# Substitutions in a nanobody against a Xanthomonadaceae HPt domain-containing protein

The starting design was a 119-residue nanobody modelled against helices and the C-terminal tail of its target, an HPt domain-containing protein from Xanthomonadaceae.

Target sequence: MAQSLLDPKALELLRMLDRDRPGAFSEFVRMFVHEAPDLVRKMEHAQVAGDADALGKAAHYLRSAALAMGASDLVEVCHNLEHLDNDQLQTDAIDTQFVELRRRTRDALLLLLQEVPQI

Starting design: QVQLQESGGGLVQAGGSLRLSCAASGYSIDDYIAGWYRQAPGKEREFVAAITDEGRTNYADSVKGRFTISRDNAKNTVYLQMNSLKPEDTAVYYCAALDPEAPGAKAYWGQGTQVTVSS

Here is the predicted structure of the unmutated complex.
């Protein structure tokens, strides 16, 4: 059975928000679609600047949002980037993590686009 | 600024095929997530298909197996091949392109092309 990049159980829990506030799920998804690219851009800028603290803060924020959406692959790469030292940012291993960060964020967006009628 | 222009719509018999094109001008959309949405009279706009810059795709359940999204970056163009068309596919089809590296994940939309499937 093919497994979605987004955990259906996590999305089901988010849809429970609509029980109390109709439209809350779509609002949260739209917010993620528009804000996640900004966070990735901030993380890339922090890597170039050698600023591990800025990187870790943006990674933490994105990881929290990705966890709520059930995007476990994105959670993993955010976790790998969250607690680095400044002198670690310019290595091939970290460059590989940023390639995956970009890819996994875009894959999450690809899947979430079907949850909103307009981006 | 990117401008999107759809073409290839028209009237077609049920069971027939059509290929929609979305030509981008102004800037390259090579790095964008591109997609198609549709809106039938009296209904909300709905997701049809999307494709990442690396060619990964997602489809609405209602079109899986019948529609194929593709892109030709050399022509700065996105396509939607629509096979086994049904009257329920009748709608205005809109091309969309999302720049996931712009602040706020800016989205661009075409003006739409009409697809009418007669029974």
């Amino acid at each position: 059975m093919a497994q979605s990049l987004l955990d259906p159980k996590a999305l089901e829990l988010l849809r429970m928000l609509d029980r109390d506030r109709p439209g809350a799920f779509s609002e949260f998804v739209r917010m993620f679609v528009h804000e996640a690219p900004d966070l990735v851009r901030k993380m890339e800028h922090a890597q170039v600047a050698g600023d591990a603290d800025a990187l870790g803060k943006a990674a933490h924020y994105l990881r929290s949002a990705a966890l709520a959406m059930g995007a476990s692959d994105l959670v993993e790469v955010c976790h790998n980037l969250e607690h680095l030292d400044n002198d670690q940012l310019q290595t091939d291993a970290i460059d590989t993590q940023f390639v995956e960060l970009r890819r996994r964020t875009r894959d999450a967006l690809l899947l979430l686009l079907q949850e909103v009628p307009q981006i | 600024q990117v401008q999107l222009q759809e073409s290839g719509g028209g009237l077609v018999q049920a069971g027939g095929s059509l290929r929609l094109s979305c030509a981008a001008s102004g800037y390259s959309i090579d790095d964008y997530i591109a997609g198609w949405y549709r809106q039938a009279p009296g209904k909300e706009r709905e997701f049809v298909a999307a494709i990442t810059d690396e060619g990964r795709t997602n489809y609405a359940d209602s079109v899986k197996g019948r529609f194929t999204i593709s892109r030709d970056n050399a022509k700065n163009t996105v396509y939607l091949q629509m096979n086994s068309l049904k009257p329920e596919d009748t709608a205005v089809y809109y091309c969309a392109a999302l720049d996931p590296e712009a602040p706020g994940a800016k989205a661009y939309w075409g003006q739409g092309t009409q697809v009418t499937v007669s029974s």

Residues are numbered sequentially along each chain, not by an antibody scheme. The binder's CDR2 lay along the target helix bearing R102, R103, R106, D107 and L110, while CDR3 reached target H34, P37 and D38. Framework aromatics covered the target from L113 to I119.

All structures and changes in binding described here were computed rather than measured. Each trial made one substitution in the template, the best binder design up to that point.

## Trial 1: R56N

R56 in CDR2 lay against target D107 and formed a salt bridge with it. Once R56N was made, the predicted interaction was severely undermined. No reliable binding pose emerged, plausibly because the short, neutral asparagine could not replace the ion pair.

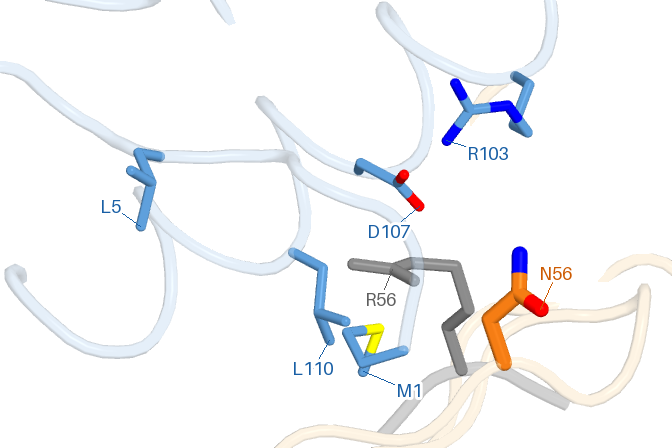
R56N near target R103, D107 and L110, with the old side chain gray, the new one orange and target residues blue. Dashes in these pictures mark polar contacts in a single prediction; some don't hold up in repeat predictions, and the text doesn't count them.

## Trial 2: R56K

R56K exchanged the same partner of target D107 for another cation. Carrying it, the nanobody was predicted to bind far more weakly than the template. Its placement became uncertain, suggesting that arginine's reach and flat guanidinium group mattered beyond charge alone.

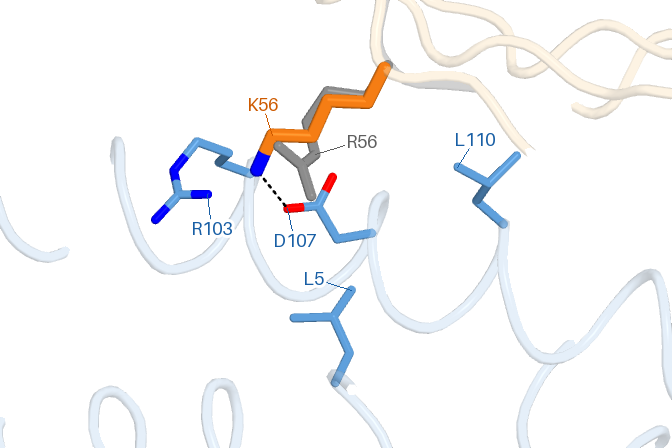
R56K near target R103, D107 and L110.

## Trial 3: D30S

D30 in CDR1 had no persistent contact with the target. Computed against the template, D30S was strongly negative for binding. The complex could not be modelled with confidence, a result the contacts did not explain.

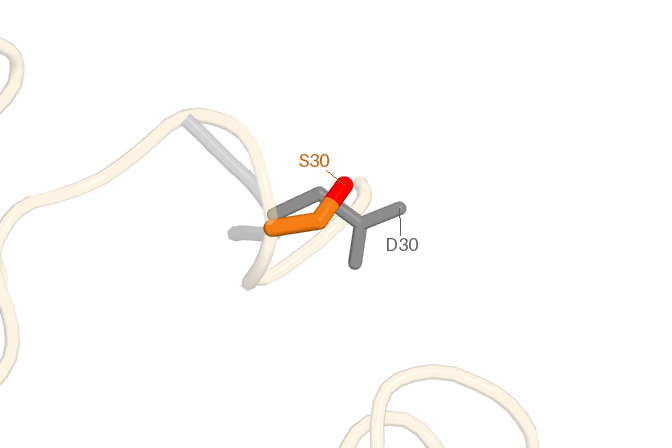
D30S, with no target residue close enough to draw.

## Trial 4: D53W

D53 in CDR2 formed salt bridges with target R102 and R106. The predicted outcome of D53W was a greatly destabilized complex. No dependable pose remained, probably because a bulky, neutral indole could not balance the two arginines.

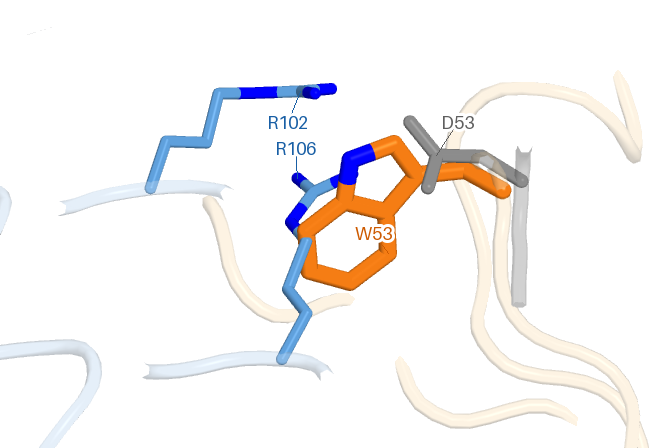
D53W overlaid on the template's pose, beside target R102 and R106.

## Trial 5: N58S

N58 in CDR2 rested against target L110. With N58S in place, the modelled interaction was sharply weakened. The binder had no well-defined position, and serine may have been too short to preserve the amide's fit.

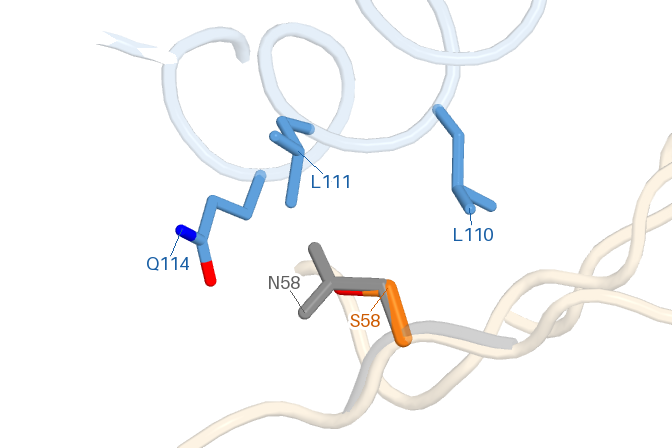
N58S overlaid on the template's pose, near target L110, L111 and Q114.

## Trial 6: I51L

I51 in CDR2 only grazed target L110. Carrying I51L, the design was expected to be a much weaker binder than the template. Its pose was unresolved. So marginal a contact did not explain this, although moving the side-chain branch may have disturbed the packing that supports CDR2.

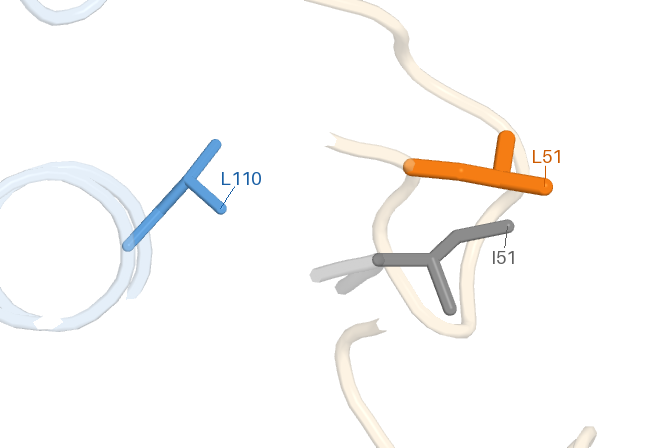
I51L near target L110.

## Trial 7: A105S

A105 in CDR3 sat against target P37. Relative to the template, the computed effect of A105S on binding was strongly negative. No convincing arrangement was found, perhaps because a hydroxyl was poorly suited to the nonpolar proline ring.

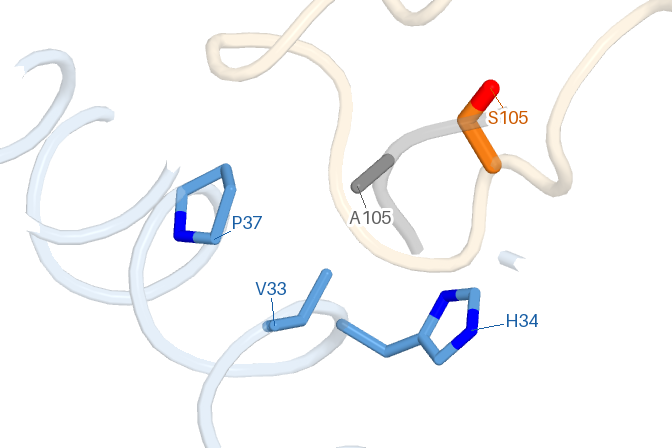
A105S overlaid on the template's pose, near target V33, H34 and P37.

## Trial 8: P100L

P100 in CDR3 leaned on target R106. P100L was predicted to stabilize the complex greatly, and the variant became the template. Leucine kept that contact and also reached target P37 and L109, while binder E44 gained contact with target P117. The longer hydrophobic side chain probably filled a nonpolar patch between two target helices, and removing proline may also have freed the loop backbone.

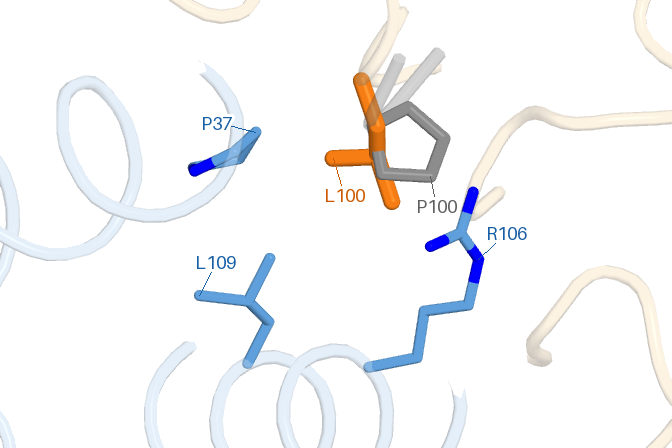
P100L among target P37, R106 and L109.

## Trial 9: N58D

In the new template, N58 touched target L110 and hydrogen-bonded to its backbone and to target Q114. Once N58D was made, the predicted interaction was badly undermined, leaving no trustworthy pose. Aspartate has nearly the same shape but is charged and lacks the amide donor, which suggested that hydrogen bonding mattered here as well as size.

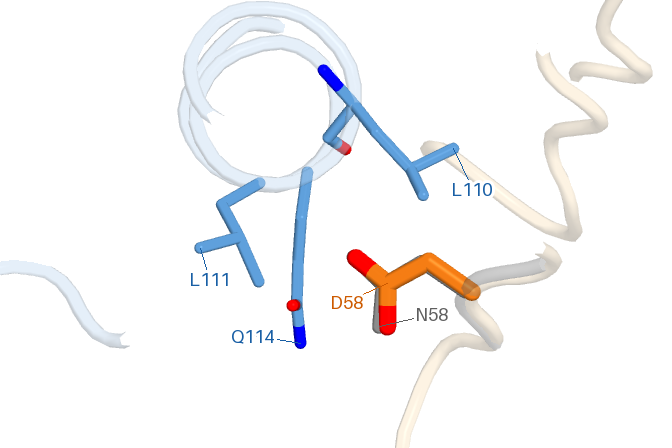
N58D overlaid on the template's pose, near target L110, L111 and Q114.

## Trial 10: A50K

A50 in CDR2 lightly brushed target L110 and L113. Carrying A50K, the nanobody was modelled as far weaker in binding than the template. It could not be placed reliably, probably because a long, charged side chain had little room or solvation beside these leucines.

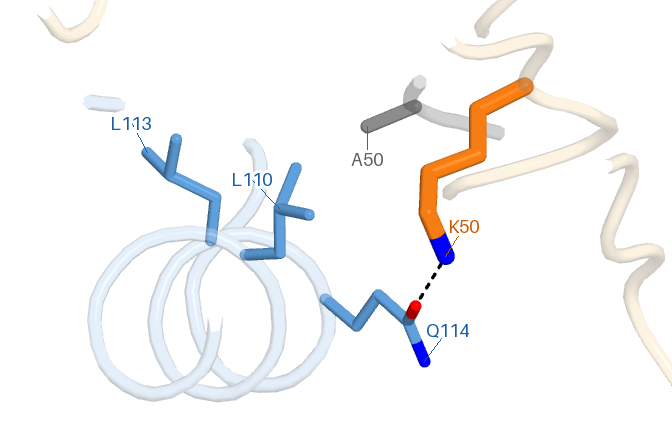
A50K near target L110, L113 and Q114.

## Trial 11: L98A

L98 in CDR3 made a nonpolar contact with target I119. Computed against the template, L98A was highly unfavorable for binding. The binding geometry became uncertain, and truncation may have removed hydrophobic bulk that supported CDR3 or the target's tail.

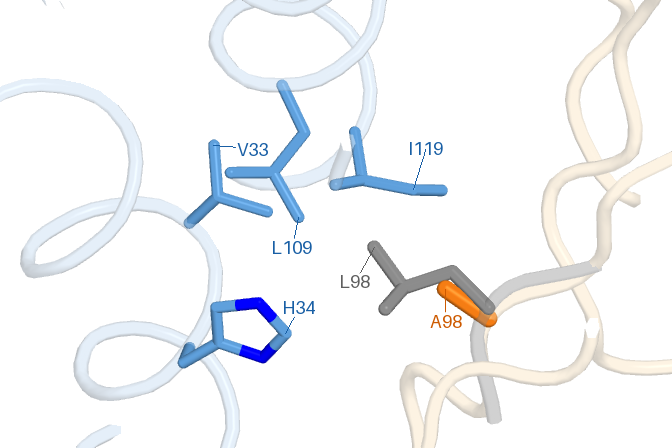
L98A overlaid on the template's pose, near target V33, H34, L109 and I119.

## Trial 12: L100D

Binder L100 spanned target P37, R106 and L109. The predicted outcome of L100D was a much less stable complex. Aspartate still touched P37 and formed a salt bridge with R106, but lost L109. Elsewhere, binder D31 gained a backbone hydrogen bond to target R106, and binder D53 lost its salt bridge to target R102. The new polar contacts apparently did not make up for the lost hydrophobic burial.

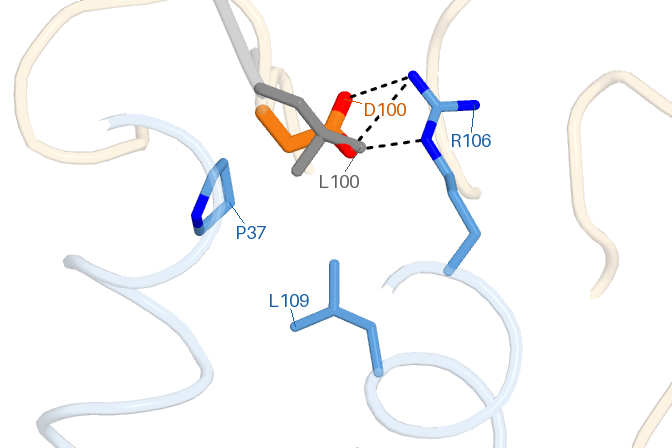
L100D among target P37, R106 and L109.

## Trial 13: A105G

In this template, A105 lay against target H34 and P37, and its backbone hydrogen-bonded to H34. Once A105G was made, the modelled interaction was weakened. Glycine kept only the hydrogen bond, and the salt bridge from binder E54 to target R103 disappeared. Losing the methyl group probably cost packing and loosened the loop.

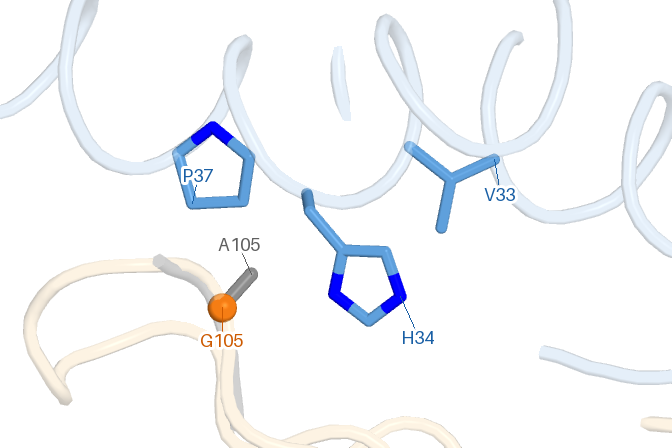
A105G near target V33, H34 and P37.

## Trial 14: A105N

A105N placed an amide where alanine had met target H34 and P37. Carrying it, the design was expected to bind more weakly than the template. Asparagine retained the P37 contact and hydrogen-bonded to the H34 backbone and target R41. However, binder G104 lost its backbone hydrogen bond to target D38, binder E54 lost its salt bridge to target R103, and binder R56 approached the like-charged R103. As with serine, a larger polar group seemed to fit less well than methyl.

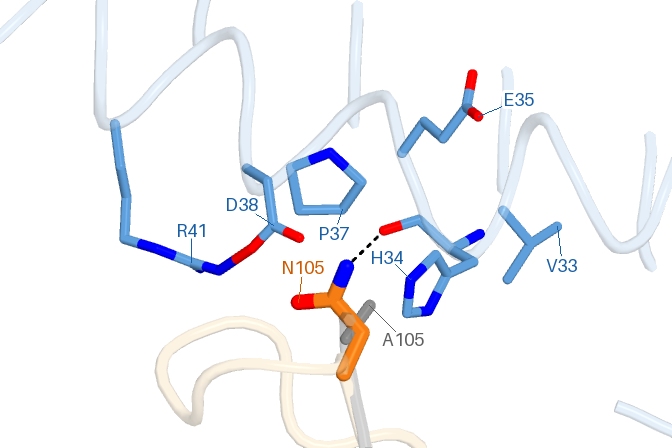
A105N near target H34, P37, D38 and R41.

## Trial 15: Y32F

Y32 in CDR1 made no consistent contact with the target. Computed against the template, Y32F was positive for binding, and it joined P100L in a new template. Phenylalanine had no lasting target contact either, so the contacts did not explain the gain. Removing the hydroxyl may have altered packing among the binder's own loops.

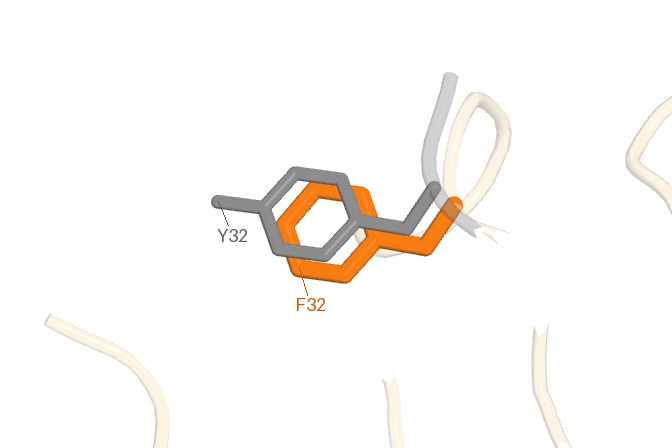
Y32F, with no target residue close enough to draw.

## Trial 16: L100Q

L100 still contacted target P37, R106 and L109, and its backbone now hydrogen-bonded to target R41. L100Q was predicted to destabilize the complex severely. Glutamine kept P37 and R106 but lost L109 and R41, and binder E54 no longer paired with target R103. Proline, aspartate and glutamine all missed L109, suggesting that this hydrophobic contact underlay leucine's advantage.

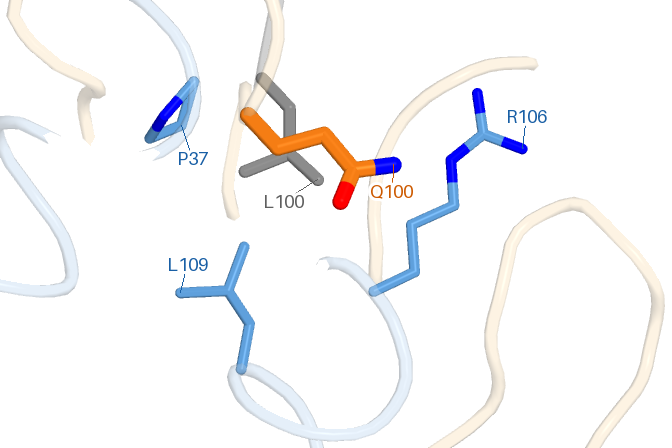
L100Q among target P37, R106 and L109.

## Trial 17: L98S

In this template, L98 made only glancing contact with target V33, H34 and I119. With L98S in place, the predicted interaction was greatly undermined, and no clear pose emerged. Together with the alanine result, this suggested that leucine's bulk helped shape CDR3 even when direct contact was slight.

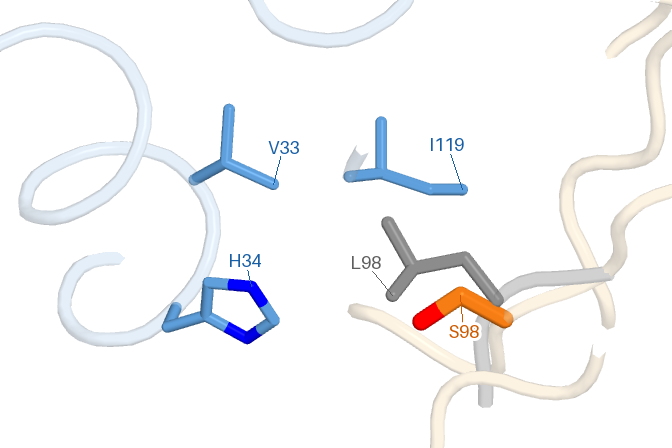
L98S overlaid on the template's pose, near target V33, H34 and I119.

## Trial 18: N58P

N58 still rested on target L110, with hydrogen bonds to that residue's backbone and to target Q114. Carrying N58P, the nanobody was predicted to be a far weaker binder than the template. It had no credible docked position. Proline, like serine and aspartate, could probably not reproduce the amide's contacts, and it may also have distorted the strand.

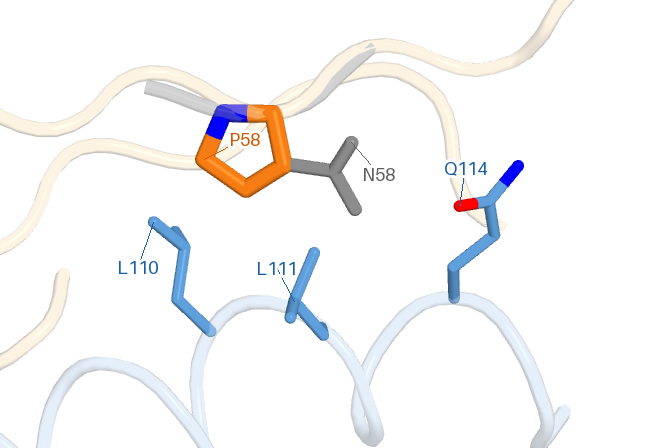
N58P overlaid on the template's pose, near target L110, L111 and Q114.

## The resulting design: Y32F/P100L

The best design carried Y32F/P100L. It was predicted to bind far better than the starting design, and its interface was modelled with confidence.

Final sequence: QVQLQESGGGLVQAGGSLRLSCAASGYSIDDFIAGWYRQAPGKEREFVAAITDEGRTNYADSVKGRFTISRDNAKNTVYLQMNSLKPEDTAVYYCAALDLEAPGAKAYWGQGTQVTVSS

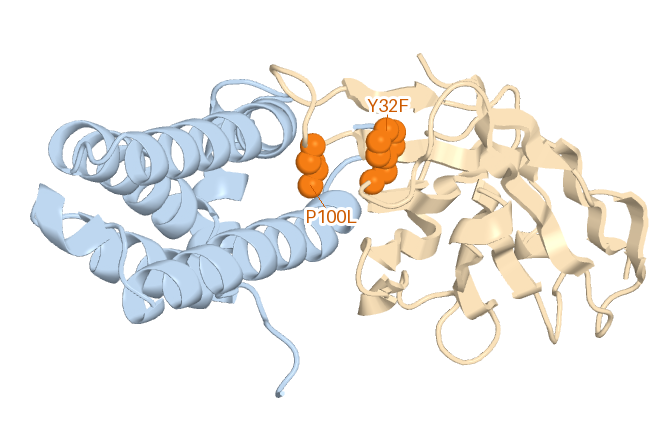
The whole final complex, with the target pale blue, the binder pale orange and the Y32F/P100L side chains as orange spheres.

## What the predictions favored

The predictions favored a hydrophobic side chain at binder position 100, where leucine joined target P37, R106 and L109. In CDR2 they favored specific polar partners: acidic D53 against target R102 and R106, R56 rather than lysine against target D107, and the N58 amide against target L110 and Q114. Alanine suited binder position 105, beside target H34 and P37, better than glycine or larger polar residues. Binder Y37, F47 and W109 supplied aromatic contacts to the target's C-terminal region, but were not varied.

Positions with little direct contact also mattered, with D30, F32, I51 and L98 preferred in the binder over the alternatives tried. The predictions argued against polar residues at position 100, a long cation at 50, small side chains at 98, and disturbing the CDR2 salt bridges or hydrogen bonds, even through apparently conservative substitutions.